The target is the small subunit of 3-isopropylmalate dehydratase from Eubacteriales.

Target sequence: MIIKTQLKGKVHKFGDDITADYIFAGKHRAKAENVLDLKDYVFNEIRPGFAKTVTQGDILVAGENFGLGSSREHATTLIKALGIEAILAKSFARIFYRNCINIGLPVIECETDLINESDIIIVDLKKGTVNDLSTNQSMNFRPVPESLWQILECGGLVNYLKKIGEEG

Starting nanobody, numbered sequentially along the chain: QVQLQESGGGLVQAGGSLRLSCAASGSLDFVEVMGWYRQAPGKEREFVAAIDPDGDPLYADSVKGRFTISRDNAKNTVYLQMNSLKPEDTAVYYCAVLQQGDKVRFYWGQGTQVTVSS

A model of the two together, with the target as the first chain:
Amino acid sequence: MIIKTQLKGKVHKFGDDITADYIFAGKHRAKAENVLDLKDYVFNEIRPGFAKTVTQGDILVAGENFGLGSSREHATTLIKALGIEAILAKSFARIFYRNCINIGLPVIECETDLINESDIIIVDLKKGTVNDLSTNQSMNFRPVPESLWQILECGGLVNYLKKIGEEG
Amino acid sequence: QVQLQESGGGLVQAGGSLRLSCAASGSLDFVEVMGWYRQAPGKEREFVAAIDPDGDPLYADSVKGRFTISRDNAKNTVYLQMNSLKPEDTAVYYCAVLQQGDKVRFYWGQGTQVTVSS
């Protein structure tokens, strides 16, 4: 088991209906052959310079329908490459949610209205808790289902598929 | 429940080719990944190749460049084209399907024998 179950970081807060194109606009795709060289363009359309504000371990927090509109964009990979270690939102587009799980990026459906931009929070993925150190408030969320946790615990779908083969 | 029907195994000389097929039937909502594993006598089952709904493949290093996985979503069928076969490719090949709905479920086929003679 390699993945952290307790995460601590600074919150970067966004609103509702954040599309995959807002996360990473398609016009930037041809600017580098190595996709990871494109991480500086993450959220560039709605928050210029966002990449420079991220520290390893930081957490995205958003409202409804995070990740709308696109099926196979590099958005999830680039978010992880910046050092974001989890995304909390009221809800996710289903394909975006699946893509995050498959690359080992925790995604958590919970109430997010009380979590503010730049708060420092601690997320316990196993217990299903968020402690907001900036407000001294705590809240609960339903823990990641065991079947999805198995994929996250391996660090993503590739590792999970290899583990299943070796154990069988 | 997902049912898997493999075909295409057999005996082939080293350097030869085979094409495996696996048709999925049953409750196919949220079938996401289809793929192939293999198990040689006395060894653990190992991953060979997988393909997602968009056609993006993943290969084990030992088969990369020699095997090609593909999928026909309309027929719910996955294929494995095996070229430049070596004796060490001899194994029972199992089709596998990952169903990623509210629960993650794996389904396995019965297996098909591939034997590569030197």

All structures and binding outcomes here come from computer predictions, and none was measured.

## Variant 1

With binder Pro53 to Glu and Asp54 to Asn in CDR2, and Val104 to Thr in CDR3, predicted recognition of the target was poorer than for the starting design. Neither molecule could be placed reliably on the target, so there were no contacts to explain the difference.

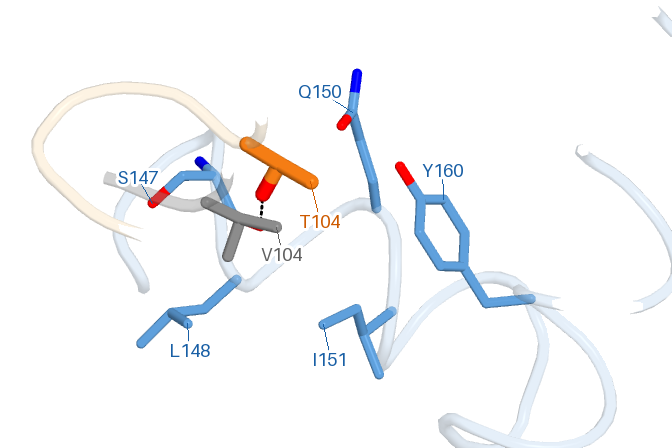
Val104 to Thr with target Ser147, Leu148, Gln150, Ile151 and Tyr160; in the close-ups, old side chains are gray, new ones orange and target residues blue. The close-ups each come from a single predicted structure, whose polar contacts are dashed; the text counts only contacts that most of the models share.

## Variant 2

Carrying Ala50 to Gln and Leu58 to Glu in CDR2, the binder was expected to attach less firmly than the start. Both edits put polar groups in place of hydrocarbon, but with the binding mode still undefined, I could not tie the loss to any contact.

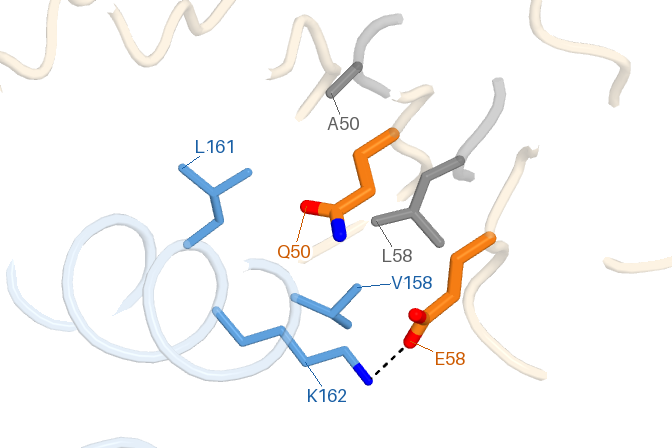
Leu58 to Glu and Ala50 to Gln with target Val158, Leu161 and Lys162.

## Variant 3

Leu58 to Trp in CDR2, with Val104 to Tyr and Phe106 to Tyr in CDR3, was a predicted loss for binding. The added aromatic bulk produced no dependable pose, leaving the cause unclear. The starting sequence remained the best design so far.

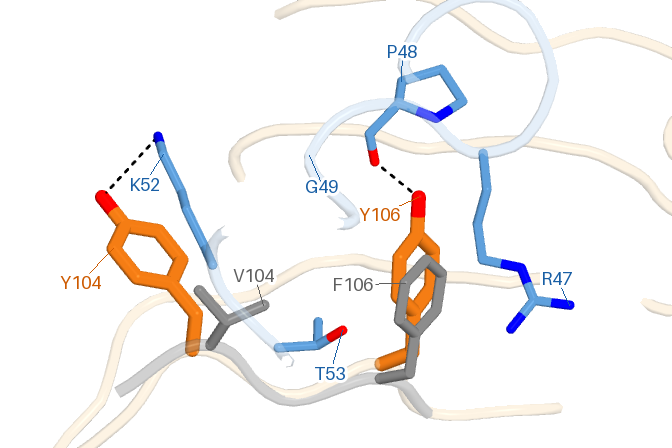
Val104 to Tyr and Phe106 to Tyr with target Arg47, Pro48, Gly49, Lys52 and Thr53, the old binder laid onto the new pose.

## Variant 4

In the variant combining Asp54 to Asn and Val104 to Gly, modelled recognition was better, and a credible pose appeared. Binder Asn54 packed against Ile95 and Arg98 on a target helix, while Gly104 only grazed target Ser147 and Gln150. A neutral amide may sit more comfortably beside isoleucine than a carboxylate does, although Asn54 had not been enough in variant 1. Both edits were carried forward.

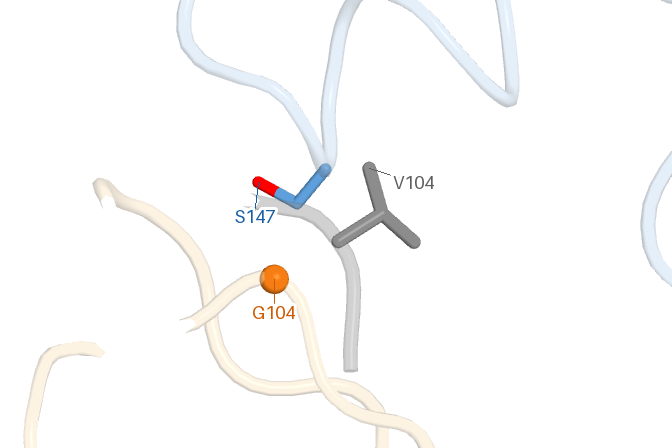
Val104 to Gly with target Ser147, the old binder laid onto the new pose.

## Variant 5

With Phe30 to Arg in CDR1, Pro53 to Ile and Phe106 to Met, the binder was predicted to hold less firmly than the best design so far. Its Phe30 had rested on target Arg98, which Pro53 also brushed, and Phe106 had packed on target Tyr160 and Ile164. Now the pose became uncertain. Putting an arginine near Arg98 and removing the ring at 106 were both plausible costs.

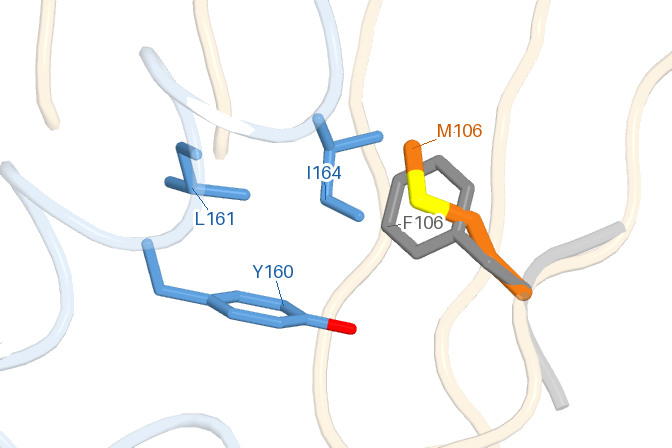
Phe106 to Met with target Tyr160, Leu161 and Ile164, the variant laid onto the earlier design's pose.

## Variant 6

Leu58 to Val with Gly101 to Tyr in CDR3 was roughly binding-neutral in the prediction. Binder Gly101 had skimmed target Glu146 and Ser147; the tyrosine packed on Ile101, Asn102, Leu148 and Ile151 and hydrogen-bonded to Asn102 and, through backbone, Ser147. The shorter Val58 kept target Val158 but lost Leu157.

The pose also shifted. Binder Phe47 gained target Lys162, but Asp52 lost its hydrogen bond to Asn102, and Leu98 left Ser147 and Ile151. Gains and losses apparently cancelled, and neither edit was kept.

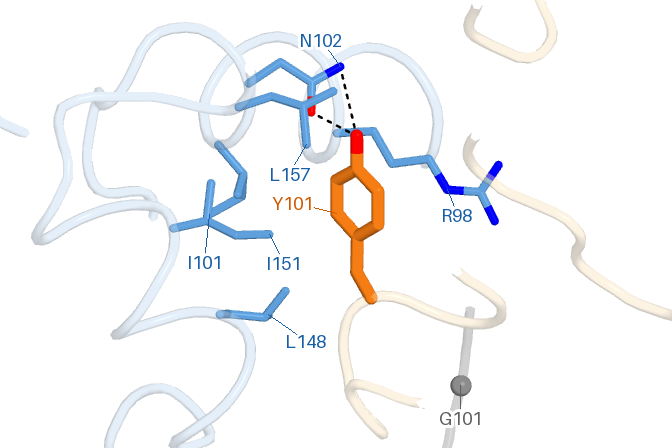
Gly101 to Tyr with target Arg98, Ile101, Asn102, Leu148, Ile151 and Leu157, the old binder laid onto the new pose.

## Variant 7

In the Phe30 to Tyr, Asn54 to Lys and Leu98 to Arg variant, computed recognition was poorer. Binder Phe30 and Asn54 had both touched target Arg98, and Leu98 in CDR3 had lain against target Ser147, Ile151 and Tyr160. No reliable pose survived. I suspected the new positive charges, one beside an arginine and the other on a largely nonpolar patch.

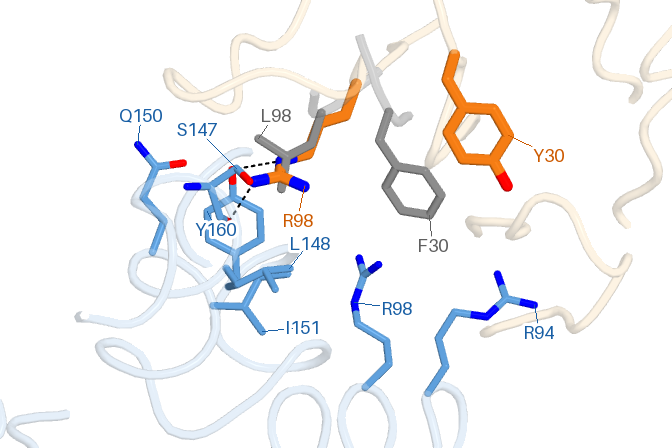
Leu98 to Arg and Phe30 to Tyr with target Arg94, Arg98, Ser147, Leu148, Gln150, Ile151 and Tyr160.

## Variant 8

Carrying Asn54 to Asp, Gln100 to Ser and Phe106 to Ile, the binder was expected to attach far less firmly, and its placement became undefined. Its Gln100 had made only glancing contact with target Ser147. The likelier costs were restoring a charge near target Ile95 and taking the ring away from Tyr160 and Ile164, though these could not be separated.

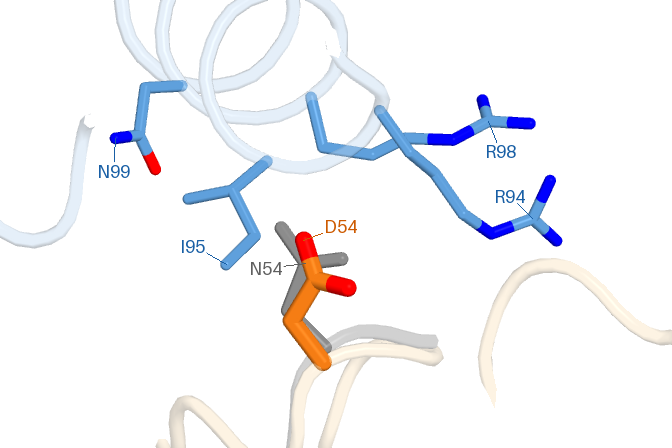
Asn54 to Asp with target Arg94, Ile95, Arg98 and Asn99, the variant laid onto the earlier design's pose.

## Variant 9

Glu32 to Ser in CDR1, Leu58 to Phe and Gly104 to Val left predicted binding about unchanged. Binder Ser32 gave up the glutamate's salt bridge to target Arg98 and its packing on Leu148. Phe58 covered target Leu157 and Val158 as leucine had, and Val104 made fuller contact with Ser147.

As the pose moved, framework Tyr37 and Phe47 reached target Leu161 and Lys162, perhaps offsetting contacts lost by binder Phe30, Asp52 and Leu98. Variant 4 remained the best design so far.

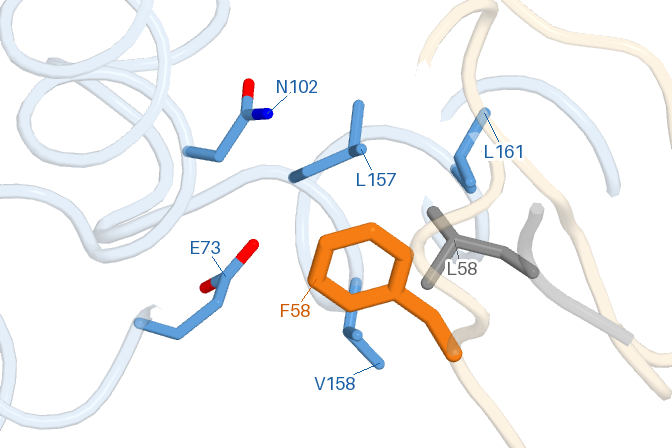
Leu58 to Phe with target Glu73, Asn102, Leu157, Val158 and Leu161.

## Variant 10

With Asp56 to Glu in CDR2, Leu98 to Ala and Phe106 to Leu, modelled recognition was poorer and the pose uncertain. Binder Asp56 had hardly touched target Asn99, whereas Leu98 and Phe106 had both packed on target Tyr160. Shrinking them together probably left too little hydrophobic surface against that helix.

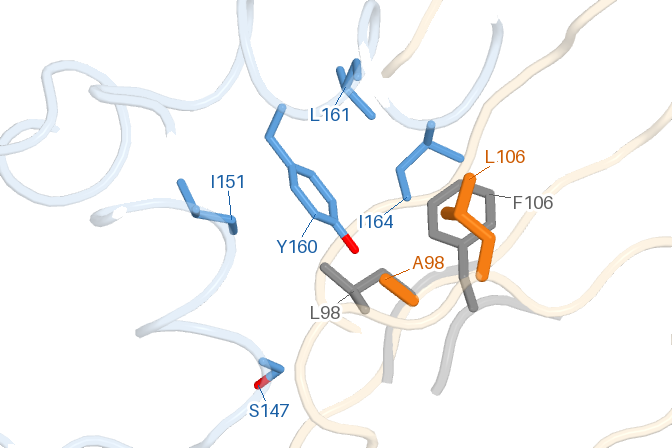
Leu98 to Ala and Phe106 to Leu with target Ser147, Ile151, Tyr160, Leu161 and Ile164, the variant laid onto the earlier design's pose.

## Variant 11

Given Pro53 to Tyr, Leu58 to Ile and Phe106 to Trp, the binder was predicted to attach more firmly. Its Trp106 kept the packing on target Tyr160 and Ile164, reached Leu161 and added a hydrogen bond to Tyr160. An indole suits such a site, offering both a broad face and a donor. Binder Ile58 also reached Leu161 while retaining Leu157 and Val158.

Tyr53 found no stable partner in this model, and binder Leu98 lost its packing. Better coverage of the target helix seemed to outweigh that, and all three edits were kept.

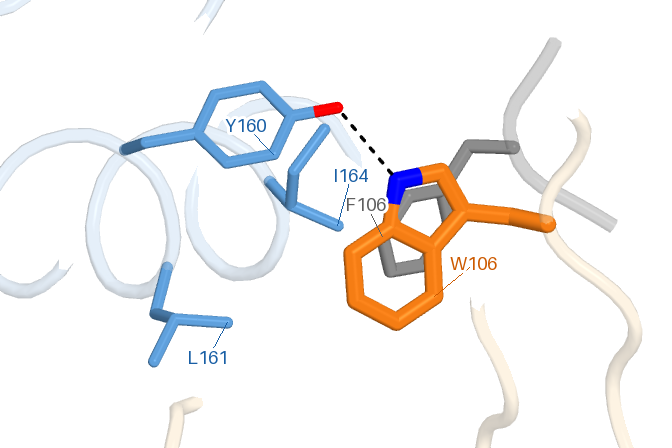
Phe106 to Trp with target Tyr160, Leu161 and Ile164.

## Variant 12

Asn54 to Thr with Lys103 to Glu in CDR3 was a computed loss for binding. Binder Thr54 stayed loosely near target Arg72 and Asn99 but lost the asparagine's light touch on Ile95. Glu103 brushed target Ser147, as lysine had, and also the like-charged Glu146. Such marginal changes did not clearly explain the result.

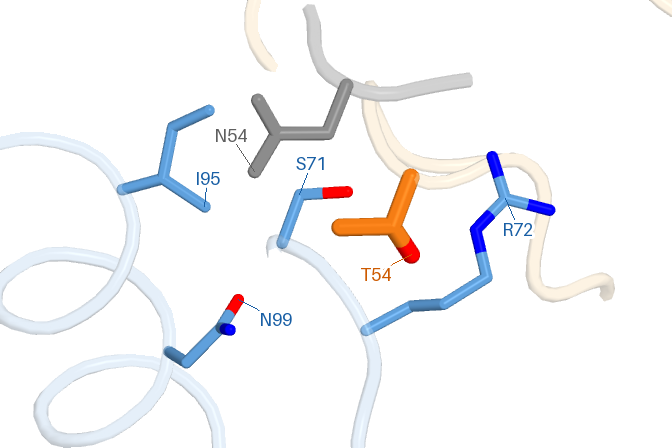
Asn54 to Thr with target Ser71, Arg72, Ile95 and Asn99.

## Variant 13

In the variant with Asp52 to His and Asp56 to Trp in CDR2 and Asp102 to Arg in CDR3, predicted recognition was much poorer, with no dependable pose. Binder Asp52 had lightly touched target Asn102 and Leu157, Asp102 had grazed Glu146, and Asp56 had no consistent partner. Those weak contacts explained little; added bulk or the large swing toward positive charge may have mattered more.

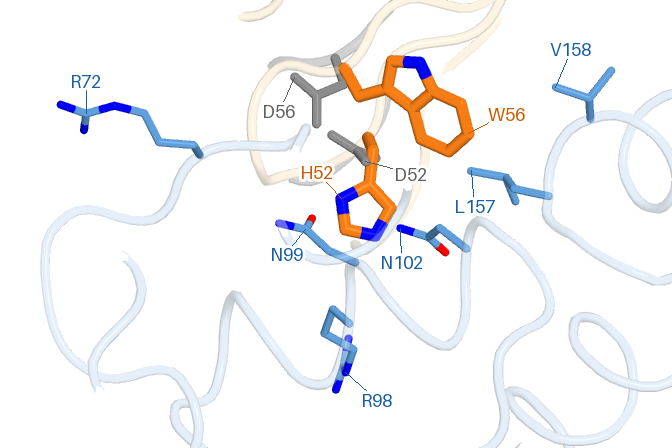
Asp56 to Trp and Asp52 to His with target Arg72, Arg98, Asn99, Asn102, Leu157 and Val158.

## Variant 14

Carrying Glu32 to Gln, Ile58 to Leu and Gln100 to Asn, the binder was expected to hold far less firmly. The edits looked conservative, but each altered a working contact: binder Glu32's salt bridge to target Arg98, Ile58's packing on Leu157, Val158 and Leu161, and Gln100's hydrogen bond to Ser147. The pose was no longer reliable, and no single edit could be blamed.

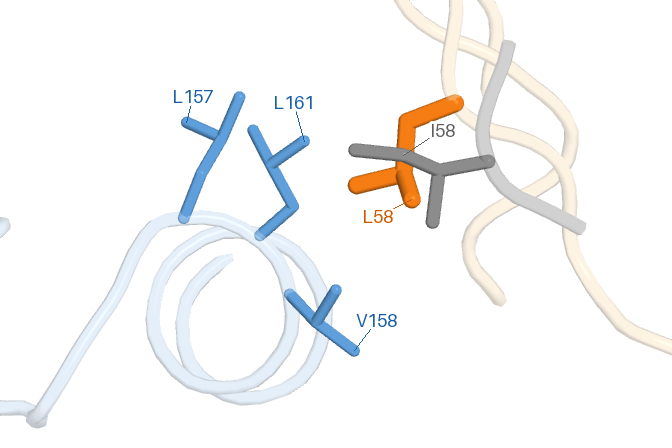
Ile58 to Leu with target Leu157, Val158 and Leu161.

## Variant 15

Phe30 to Asn, Asp102 to Tyr and Lys103 to Glu together were a predicted gain for binding. Binder Asp102 had hovered by the like-charged target Glu146, while Tyr102 packed on Arg142 and Pro145 in a target loop, where proline and the arginine's long stem make good surfaces for a ring. Position 30 had no steady contact before or after, and Glu103 merely brushed Glu146.

Binder Glu32 gained target Ser147 and Leu148, and Asn54 settled on Ile95, though Ile58 lost Val158. Tyr102 was the likeliest contributor, but was not tested alone. This became the best design so far.

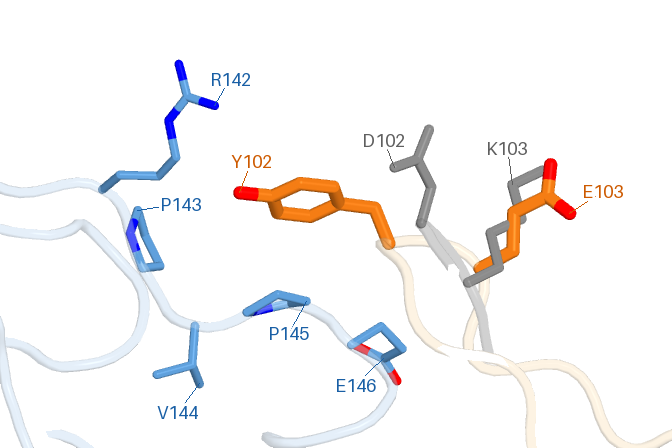
Asp102 to Tyr and Lys103 to Glu with target Arg142, Pro143, Val144, Pro145 and Glu146.

## Variant 16

With the reversions Tyr53 to Pro, Asn54 to Asp and Tyr102 to Asp, modelled recognition was much poorer. Binder Tyr53 had by now packed on target Arg94 and Arg98, whereas proline only grazed Arg98. Asp102 gave up the packing on the target loop, and binder Glu32 lost Ser147 and Leu148.

Asp54 did form a salt bridge with target Arg98, in place of the asparagine's packing and hydrogen bond to Asn99. That ion pair apparently could not repay the lost contacts.

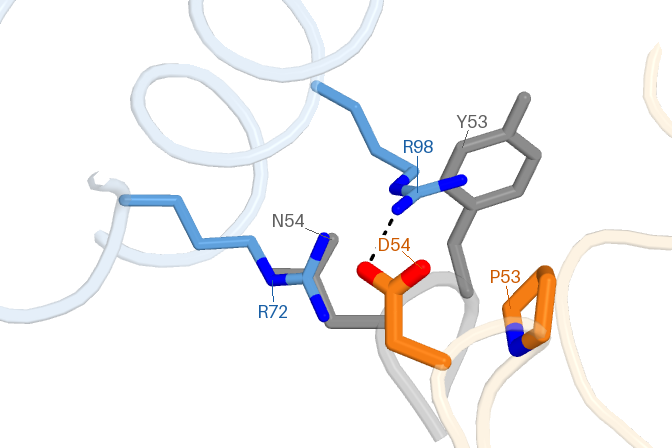
Asn54 to Asp and Tyr53 to Pro with target Arg72 and Arg98, the old binder laid onto the new pose.

## Variant 17

Carrying Glu32 to Gln, Gln100 to Leu and Gly104 to Val, the binder was predicted to attach far more firmly, in a shifted pose. Its Gln32 traded the salt bridge to target Arg98 and contacts with Ser147 and Leu148 for hydrogen bonds to Asn102 and to Arg98's side chain and backbone. Leu100 packed on target Ile101, replacing glutamine's faint contacts. Val104 covered target Ser147, Leu148 and Ile151, with a backbone hydrogen bond to Ser147, where glycine had offered little.

Binder Asn30 and Val31 gained hydrogen bonds to target Arg94 and Arg98, and Val33 reached Leu161, while Arg45, Asn54 and Ile58 lost some packing. Gln32 and Val104 had each appeared earlier without improvement, so the benefit probably depended on the combination. All three edits were kept.

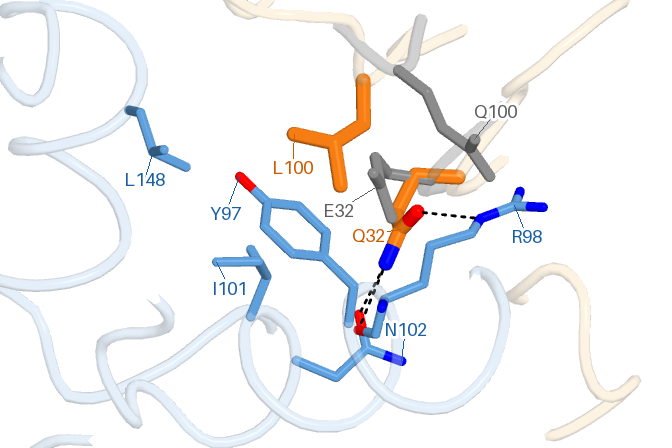
Glu32 to Gln and Gln100 to Leu with target Tyr97, Arg98, Ile101, Asn102 and Leu148, the old binder laid onto the new pose.

## The overall best design

Variant 17 was the overall best, with a confidently modelled interface and much better predicted binding than the start. It carried Asn30, Gln32, Tyr53, Asn54, Ile58, Leu100, Tyr102, Glu103 and Trp106, with the original Val104 restored.

Final sequence: QVQLQESGGGLVQAGGSLRLSCAASGSLDNVQVMGWYRQAPGKEREFVAAIDYNGDPIYADSVKGRFTISRDNAKNTVYLQMNSLKPEDTAVYYCAVLQLGYEVRWYWGQGTQVTVSS

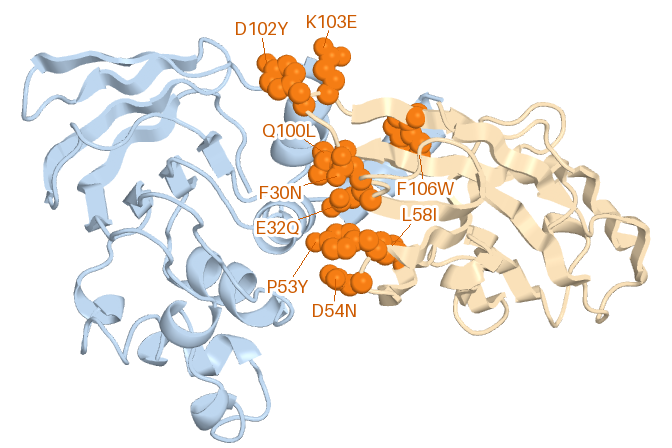
The whole final complex, target pale blue and binder pale orange, with side chains that differ from the start as orange spheres.

## What this target wants

Against the target surface from Leu157 to Ile164, the predictions favored hydrophobic coverage: binder Trp106 and Ile58, supported by Val33, Leu98 and framework Tyr37 and Phe47. They also favored aliphatic residues at binder 100 and 104, facing target Ile101, Leu148 and Ile151, and a tyrosine at 102 against Arg142 and Pro145.

Along the target helix from Arg94 to Asn102, they mostly favored neutral hydrogen-bonding groups, namely binder Asn30, Gln32, Tyr53 and Asn54, alongside Asp52 bonded to Asn102. Binder Asn54 also bonded to target Glu73, whose closeness to binder Asp56 left a possible repulsion.

The predictions argued against nonaromatic residues at binder 106, alanine or arginine at 98, replacing Asn54, and adding positive charges, all of which appeared only in poorer variants. Because edits always came in groups, these preferences were inferred from combinations.